User: How does the starting design sit on its target, a tetratricopeptide repeat-containing protein from Tessaracoccus bendigoensis?

Target: MPVYERIGDTRSRAVTMGKIADILARQGQVVEALSLWLEALPVFESIQEPFSIGFAAIRIAQLQHFADEDSAARISLDKAESAFSSVDNADGVAACQKLRRAWFEER

Starting binder: MASRRARRRARRLRKFLEADKELGEIFLEILKNAEKRGQPVNPSTRKWFEERVQEYIEAYREAQ

Here is the predicted structure of the unmutated complex.
């Protein structure tokens, strides 16, 4: 078994948590889904992968918004925007701004 | 009465799955444009999101 797989085990585990979390969310188990995504996000932060941080944070924000926890959702969305901004990804920043408008300003 | 509750739950699920599909499409566009701009994305990260977009599309289609 390749030794480098141990270096990637933490990332692979976080990816797997996201997959399971999305299955749970589609089954209506939002609390469990959020718990797994919230465990995965620090892993992506620790390995400094801005795209993974941004995607995970957007997903967390979506689940929080679905659960009517908009204060938390705004914080998560701000984190996602910061992650995409840190690498000058304008599309990621624009996506966060679009979601913020759709979720918090069109009501 | 029971049918009203079931319809409301089904409507919430469909809205959630539609949002999932739209988010997946947004993720793909972010990845594609990052590559066009020379902002390479880790291959494992790209594969992860491509797989997730497919899963979102399949879930949405099955809920139709």
């Amino acid at each position: 078994m390749p030794v480098y797989e141990r270096i990637g085990d933490t990332r692979s585990r976080a990816v797997t948590m996201g997959k399971i979390a999305d299955i749970l969310a589609r089954q209506g188990q939002v609390v469990e889904a959020l718990s797994l995504w919230l465990e995965a996000l620090p892993v992506f932060e620790s390995i400094q992968e801005p795209f993974s941080i941004g995607f995970a944070a957007i997903r967390i924000a979506q689940l929080q918004h679905f659960a009517d926890e908009d204060s938390a959702a705004r914080i998560s969305l701000d984190k996602a925007e910061s992650a995409f901004s840190s690498v000058d990804n304008a599309d990621g920043v624009a996506a966060c701004q679009k979601l913020r408008r759709a979720w918090f300003e069109e009501r | 009465m029971a049918s009203r509750r079931a319809r409301r739950r089904a409507r919430r699920l469909r809205k959630f799955l539609e949002a999932d599909k739209e988010l997946g499409e947004i993720f793909l566009e972010i990845l594609k444009n990052a590559e066009k701009r020379g902002q390479p994305v880790n291959p494992s990260t790209r594969k992860w999101f491509e797989e997730r977009v497919q899963e979102y599309i399949e879930a949405y289609r099955e809920a139709q």

Advisor: The binder is two helices joined by a loop. Helix 1 lays L23, F27 and I30 against a hydrophobic stretch of the target that includes I58, F55 and F84. From helix 2, W48 rests on target V15, K19, W37 and F44. Salt bridges join binder D20, R37 and R52 to target R59, D91 and D22, respectively. All structures and outcomes here are predictions, with no binding measurements behind them.

User: Taking the best design so far as the template, what happens with F27→V and F49→Y?

Advisor: F27 lies against target F55 and I58, and F49, on helix 2, against target S52 and F55. The candidate is inferior by the score. Both replacements keep only target F55, and binder Y56 loses target D22. Thinner packing may be responsible, though neither edit is isolated.

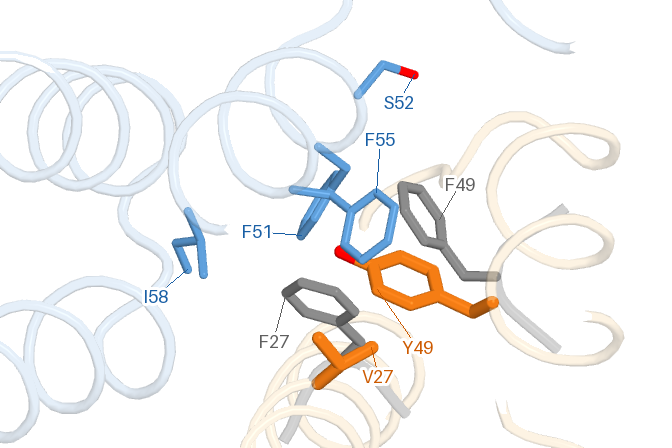
F27→V and F49→Y near target F51, S52, F55 and I58, with old side chains gray, new ones orange and target residues blue. Throughout, dashed lines are the polar contacts of just the one model drawn; the discussion ignores those that don't recur across predictions.

User: What about L23→I?

Advisor: L23 touches target I58. The score is essentially unchanged, so leucine stays. Isoleucine keeps that contact and adds target Q62, suggesting that a similarly sized aliphatic side chain serves equally well.

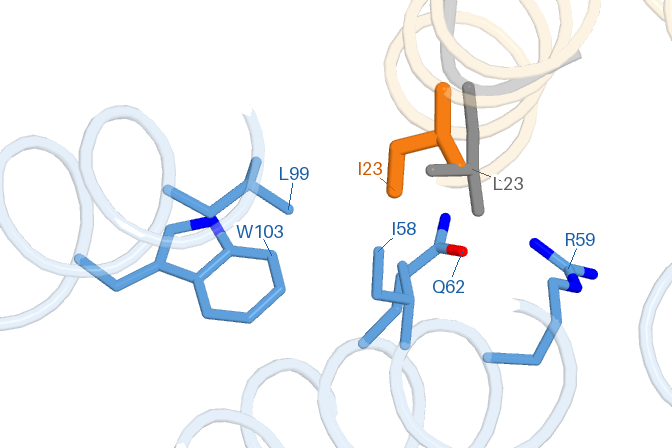
L23→I beside target I58, R59, Q62 and L99.

User: And F16→L with V41→I?

Advisor: F16, on helix 1, meets target A25, L63 and F66, while V41 in the loop touches target F51. This pair is superior by the score and becomes the template. L16 gives up target L63, and I41 keeps F51. Elsewhere, binder L23 and Y56 reach target R59, and binder E62 pairs with target R26. The benefit may come from better overall seating, but cannot be assigned to either edit.

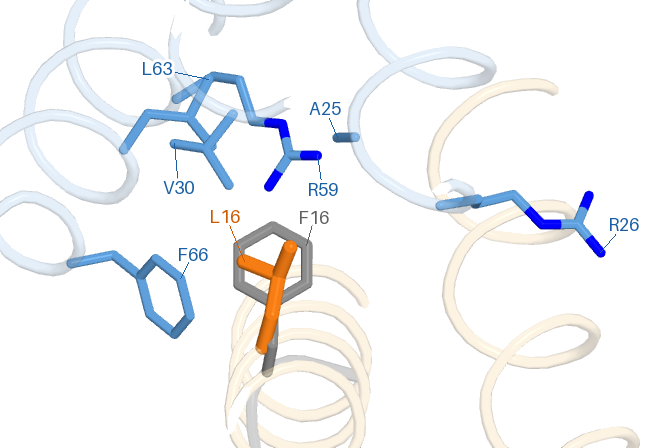
F16→L near target A25, V30, L63 and F66.

User: How do L23→Y and E55→S fare?

Advisor: L23 now contacts target I58 and R59, and E55 on helix 2 forms a salt bridge with target R26. By the score, the candidate is far inferior. Tyrosine touches more, even hydrogen bonding to the backbone of target F55, but binder F27 loses target I58, and serine only grazes R26. Crowding by the ring, the missing charge pair, or both could explain it.

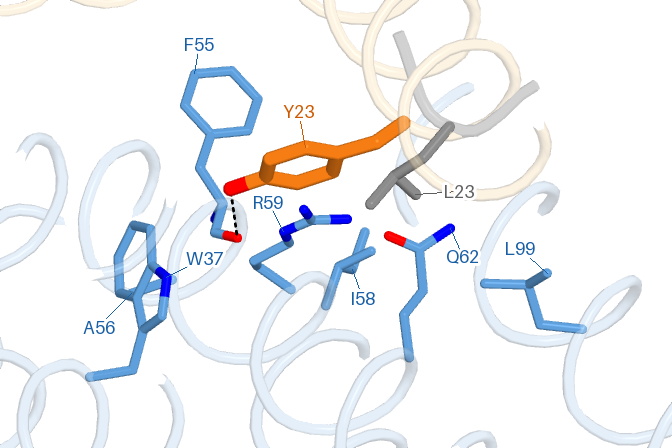
L23→Y among target F55, I58, R59 and Q62.

User: What comes of R37→T with E62→D?

Advisor: Both original residues make salt bridges, R37 on helix 1 with target D91 and E62 on helix 2 with target R26. The result is far inferior by the score, and the binder has no reliable predicted placement. New contacts cannot be read, but threonine lacks the charge and aspartate has less reach, so both pairings may suffer.

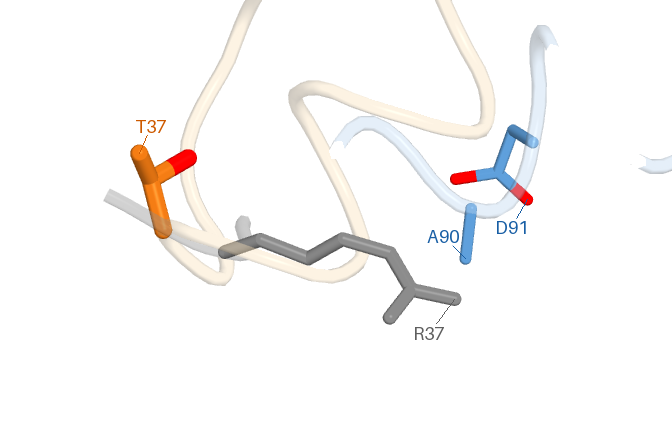
R37→T near target A90 and D91, laid onto the template's pose.

User: Suppose F27→V is paired with I30→R?

Advisor: F27 covers target F55 and I58, and I30 nestles among target F51, F84, D91 and G92. This candidate is far inferior by the score, with no trustworthy docking. A long, charged arginine probably suits that largely nonpolar site poorly, despite the nearby aspartate. V27 still allowed a pose earlier, which casts suspicion on R30 without isolating it.

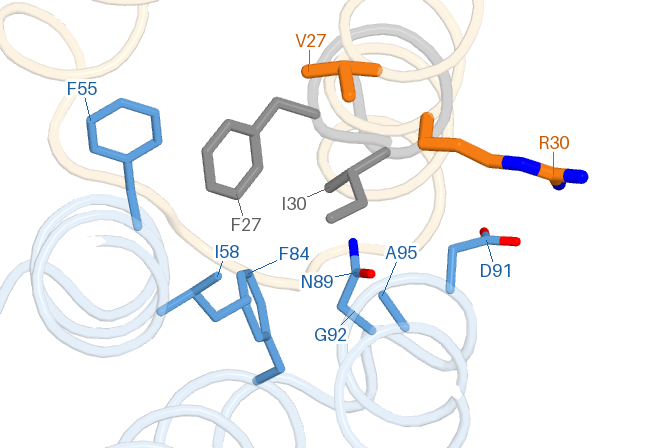
F27→V and I30→R near target F55, I58, F84, D91 and G92, laid onto the template's pose.

User: What about L13→E and R52→G?

Advisor: L13, on helix 1, only brushes target A25, R26 and G28. R52, on helix 2, lies along target K19 and F55 and pairs with target D22. The score marks the candidate as far inferior. E13 skims target Q27, G52 makes no lasting contact, and binder E55 loses its bridge to target R26. Removing the arginine seems the likelier cause, given how much more it touched.

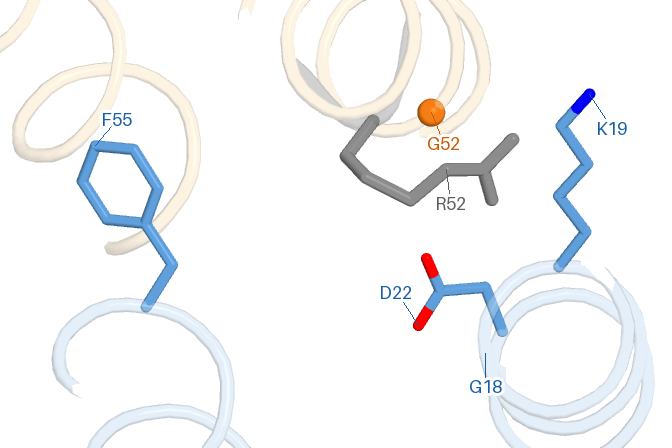
R52→G beside target G18, K19, D22 and F55.

User: And N42→Y in the loop?

Advisor: N42 hardly reaches target E49. The edit is inferior by the score. Tyrosine does settle against E49, but binder R37 loses its salt bridge to target D91. The new contact may come at the cost of a more useful one.

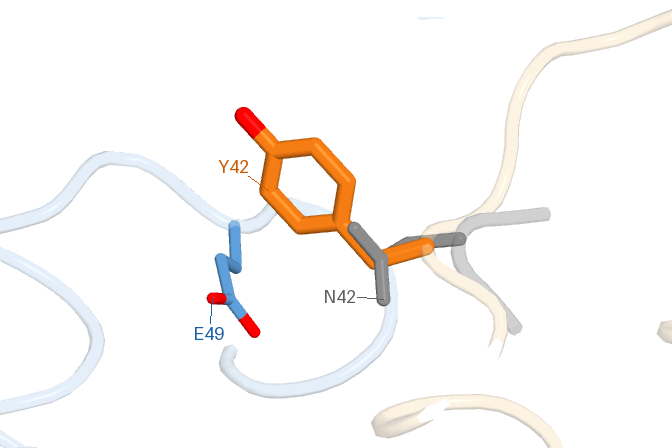
N42→Y next to target E49.

User: How does R12→S do alongside L16→E?

Advisor: Both positions are on helix 1 and lean on target F66. R12 also hydrogen bonds to its backbone, and L16 touches target A25. Together the edits are inferior by the score. Serine loses the hydrogen bond, and glutamate keeps only F66. This nonpolar patch is probably less well covered by a short side chain and an acid.

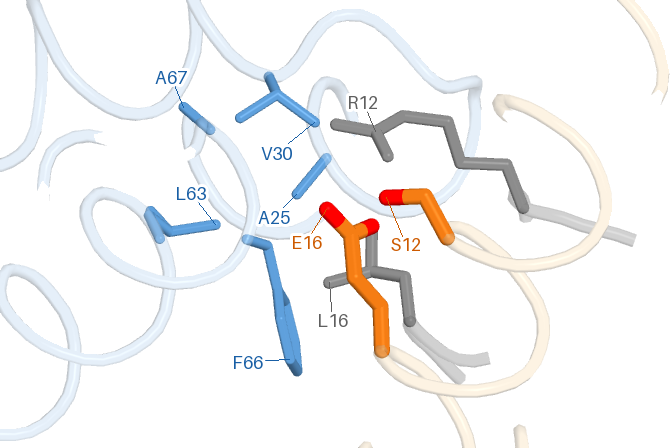
R12→S and L16→E near target A25, L63 and F66.

User: What does A19→N do?

Advisor: A19, on helix 1, hydrogen bonds through its backbone to target Q62. Asparagine is inferior by the score. It keeps that bond and adds packing against Q62, so the contacts do not explain the decline.

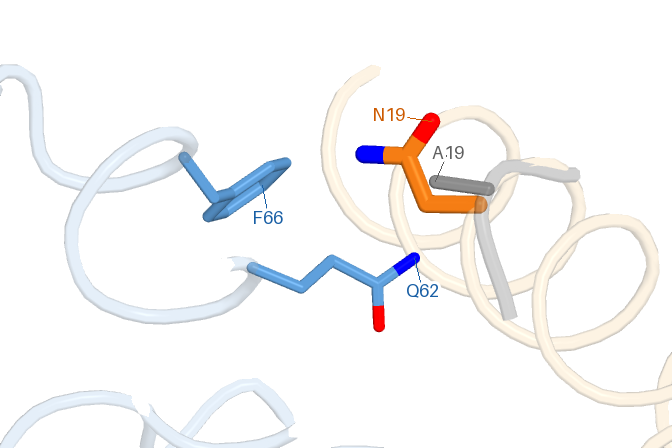
A19→N beside target Q62 and F66.

User: And A34→Y with E51→D?

Advisor: A34, on helix 1, lightly touches target F51 and N89, while E51 on helix 2 pairs with target K19. By the score this combination is far inferior. Y34 rests on F51, but D51 has no stable partner, and binder Q39 loses hydrogen bonds to target D88 and N89. The ring may disturb the loop, and the shorter acid may fall short of the lysine.

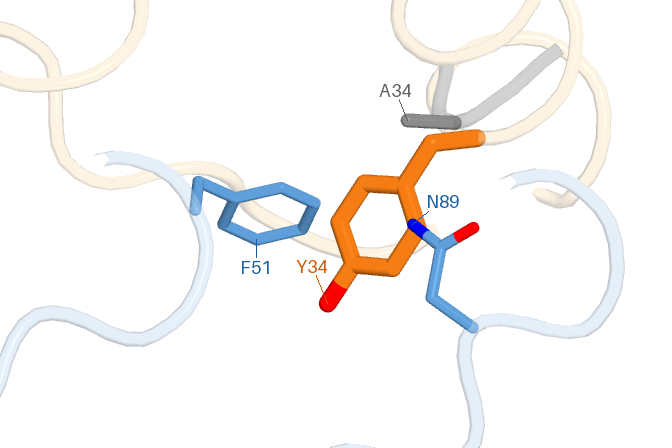
A34→Y near target F51 and N89.

User: What happens with N33→D?

Advisor: N33, on helix 1, sits against target D91 and hydrogen bonds to it. Aspartate is far inferior by the score. It holds no contact, the pose shifts, and binder R37, R12 and T45 lose polar links to target D91, F66 and E49, respectively. Replacing a hydrogen bond donor with a negative charge probably repels D91.

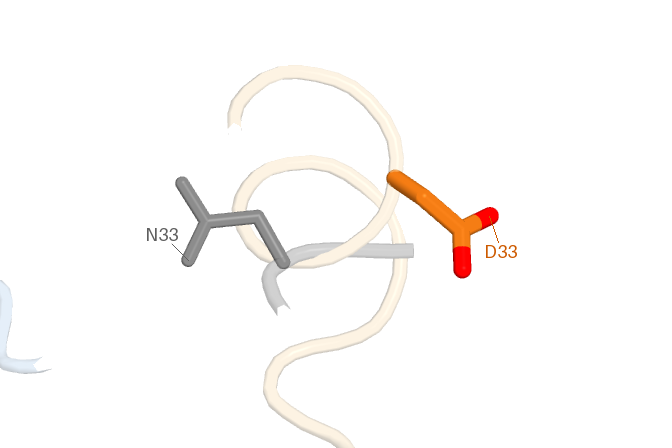
N33→D with the old binder laid onto the new pose and no target residue close enough to draw.

User: How about V53→G?

Advisor: V53, on helix 2, has no persistent contact with the target. The candidate is far superior by the score and takes over as the template. Glycine has no such contact either. Binder F49 gains target F44, while binder I30 loses target F51 and binder R52 stops packing against target K19. The helices might settle differently without the valine, but the contacts do not account for so large a gain.

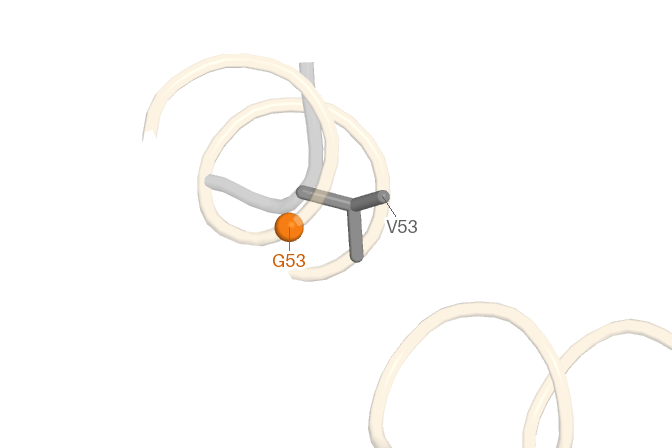
V53→G, with no target residue close enough to draw.

User: What of K15→L and Q39→H?

Advisor: K15, on helix 1, grazes target F66. Q39, in the loop, touches target F51 and hydrogen bonds to target N89 and the V87 backbone. The score is about level, and the template stands. Leucine also just grazes F66, and histidine simply rests on N89, so those loop hydrogen bonds appear dispensable in this combination.

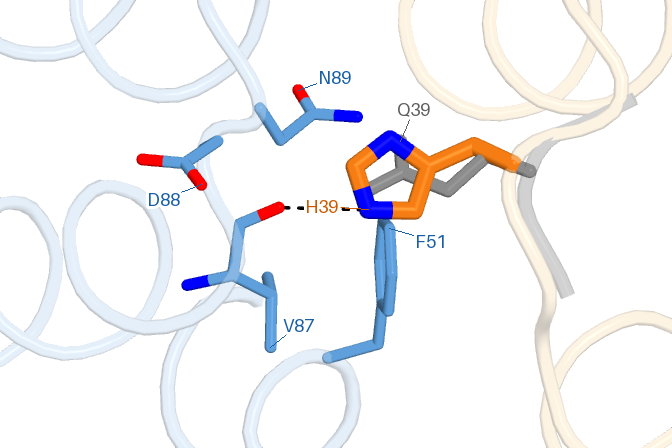
Q39→H near target F51, V87, D88 and N89.

User: And F49→N with Y56→L?

Advisor: F49 contacts target F44, S52 and F55. Y56, further along helix 2, packs against and hydrogen bonds to target D22 and R59. The pair is inferior by the score. N49 keeps only F55, L56 scarcely reaches R59, and binder E55 loses target R26. Leucine cannot replace the tyrosine's hydrogen bonds, a plausible cost, though the edits are not separated.

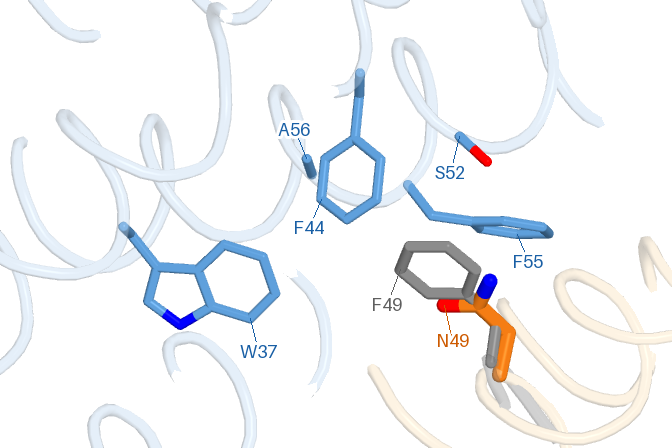
F49→N among target W37, F44, S52, F55 and A56.

User: What about D20→S with F49→W?

Advisor: D20, on helix 1, makes a salt bridge with target R59 and a hydrogen bond with target Q62. F49 again starts against target F44, S52 and F55. Superior by the score, this candidate is the new template. S20 hydrogen bonds to R59, while W49 adds target W37 and A56 and a hydrogen bond to S52. Binder L23 also reaches target L99. Either the wider packing or the smaller residue at 20 could be helping.

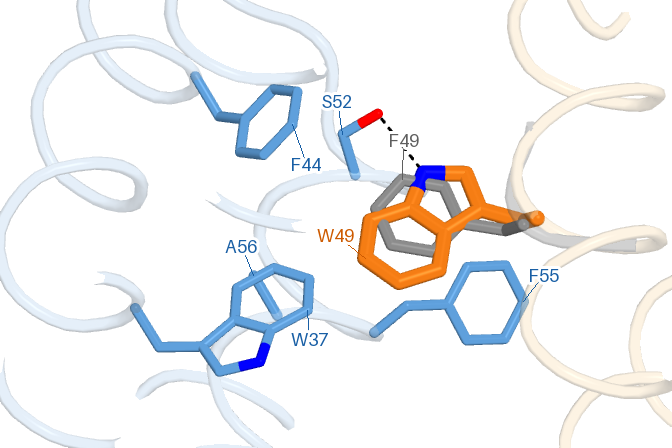
F49→W among target W37, F44, S52, F55 and A56.

User: How does L23→Y fare with E62→N?

Advisor: L23 now sits among target I58, R59, Q62 and L99, and E62 pairs with target R26. The outcome is far inferior by the score. Y23 keeps only I58 and Q62, N62 loses its partner, and binder W48 loses target G18 and W37. As before, tyrosine arrives together with the loss of an acid facing R26, so bulk and charge remain competing explanations.

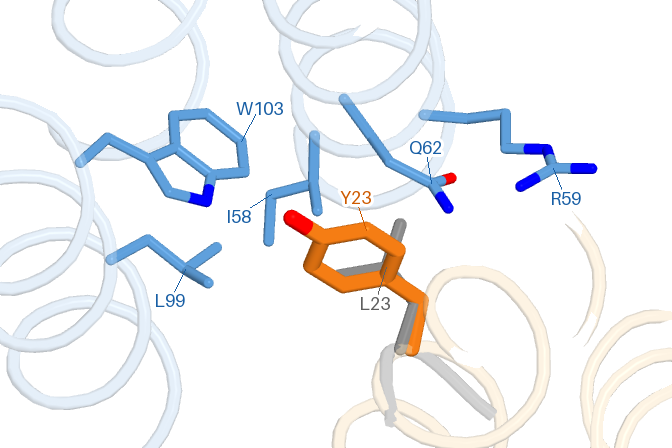
L23→Y near target I58, R59, Q62 and L99.

User: And W49→T?

Advisor: W49 spans target W37, F44, S52, F55 and A56. Threonine is neither superior nor inferior by the score to any clear degree, so tryptophan stays. T49 touches only F55, but binder S20 and T45 gain hydrogen bonds to target Q62 and S52, respectively, perhaps compensating. A large ring therefore seems optional here, which cautions against crediting tryptophan alone for the earlier gain.

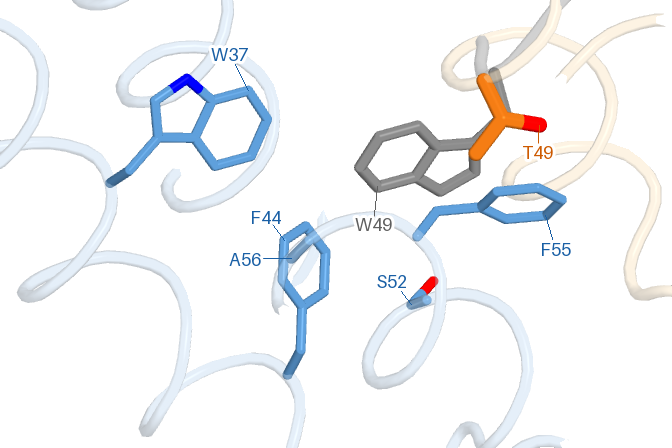
W49→T among target W37, F44, S52, F55 and A56.

User: Which design is best overall?

Advisor: It is the template carrying F16→L, D20→S, V41→I, F49→W and V53→G. It is far superior to the start by the score, and its interface is predicted with confidence.

Final binder: MASRRARRRARRLRKLLEASKELGEIFLEILKNAEKRGQPINPSTRKWWEERGQEYIEAYREAQ

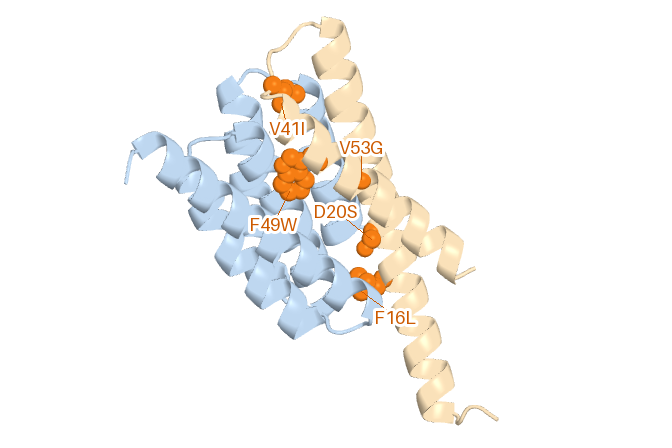
The whole final complex, with the target pale blue, the binder pale orange and side chains that differ from the start as orange spheres.

User: What does this target want from a binder?

Advisor: The predictions favor a hydrophobic core of contacts, with leucine or isoleucine at binder position 23, F27 and I30 covering target I58, F55 and F84. Binder R12 and L16 cover target F66. W48 fills the patch around target V15, W37 and F44, although it is never varied. Position 49 accepts tryptophan or threonine, and glycine is favored over valine at 53 for unclear reasons.

Around that core, they favor complementary polar groups: binder N33 and R37 at target D91, R52 and Y56 at target D22, and glutamates at 55 and 62 facing target R26. Serine at 20 suffices beside target R59. Much of this rests on paired edits, so individual contributions are uncertain.

The clearest thing to avoid is aspartate at binder position 33, followed by tyrosine at 42 and asparagine at 19. Paired edits also argue against arginine at 30, tyrosine at 23 or 34, and shortening the charged residues at 37, 51, 52, 55 and 62. Extra contacts alone do not reliably improve the predicted fit.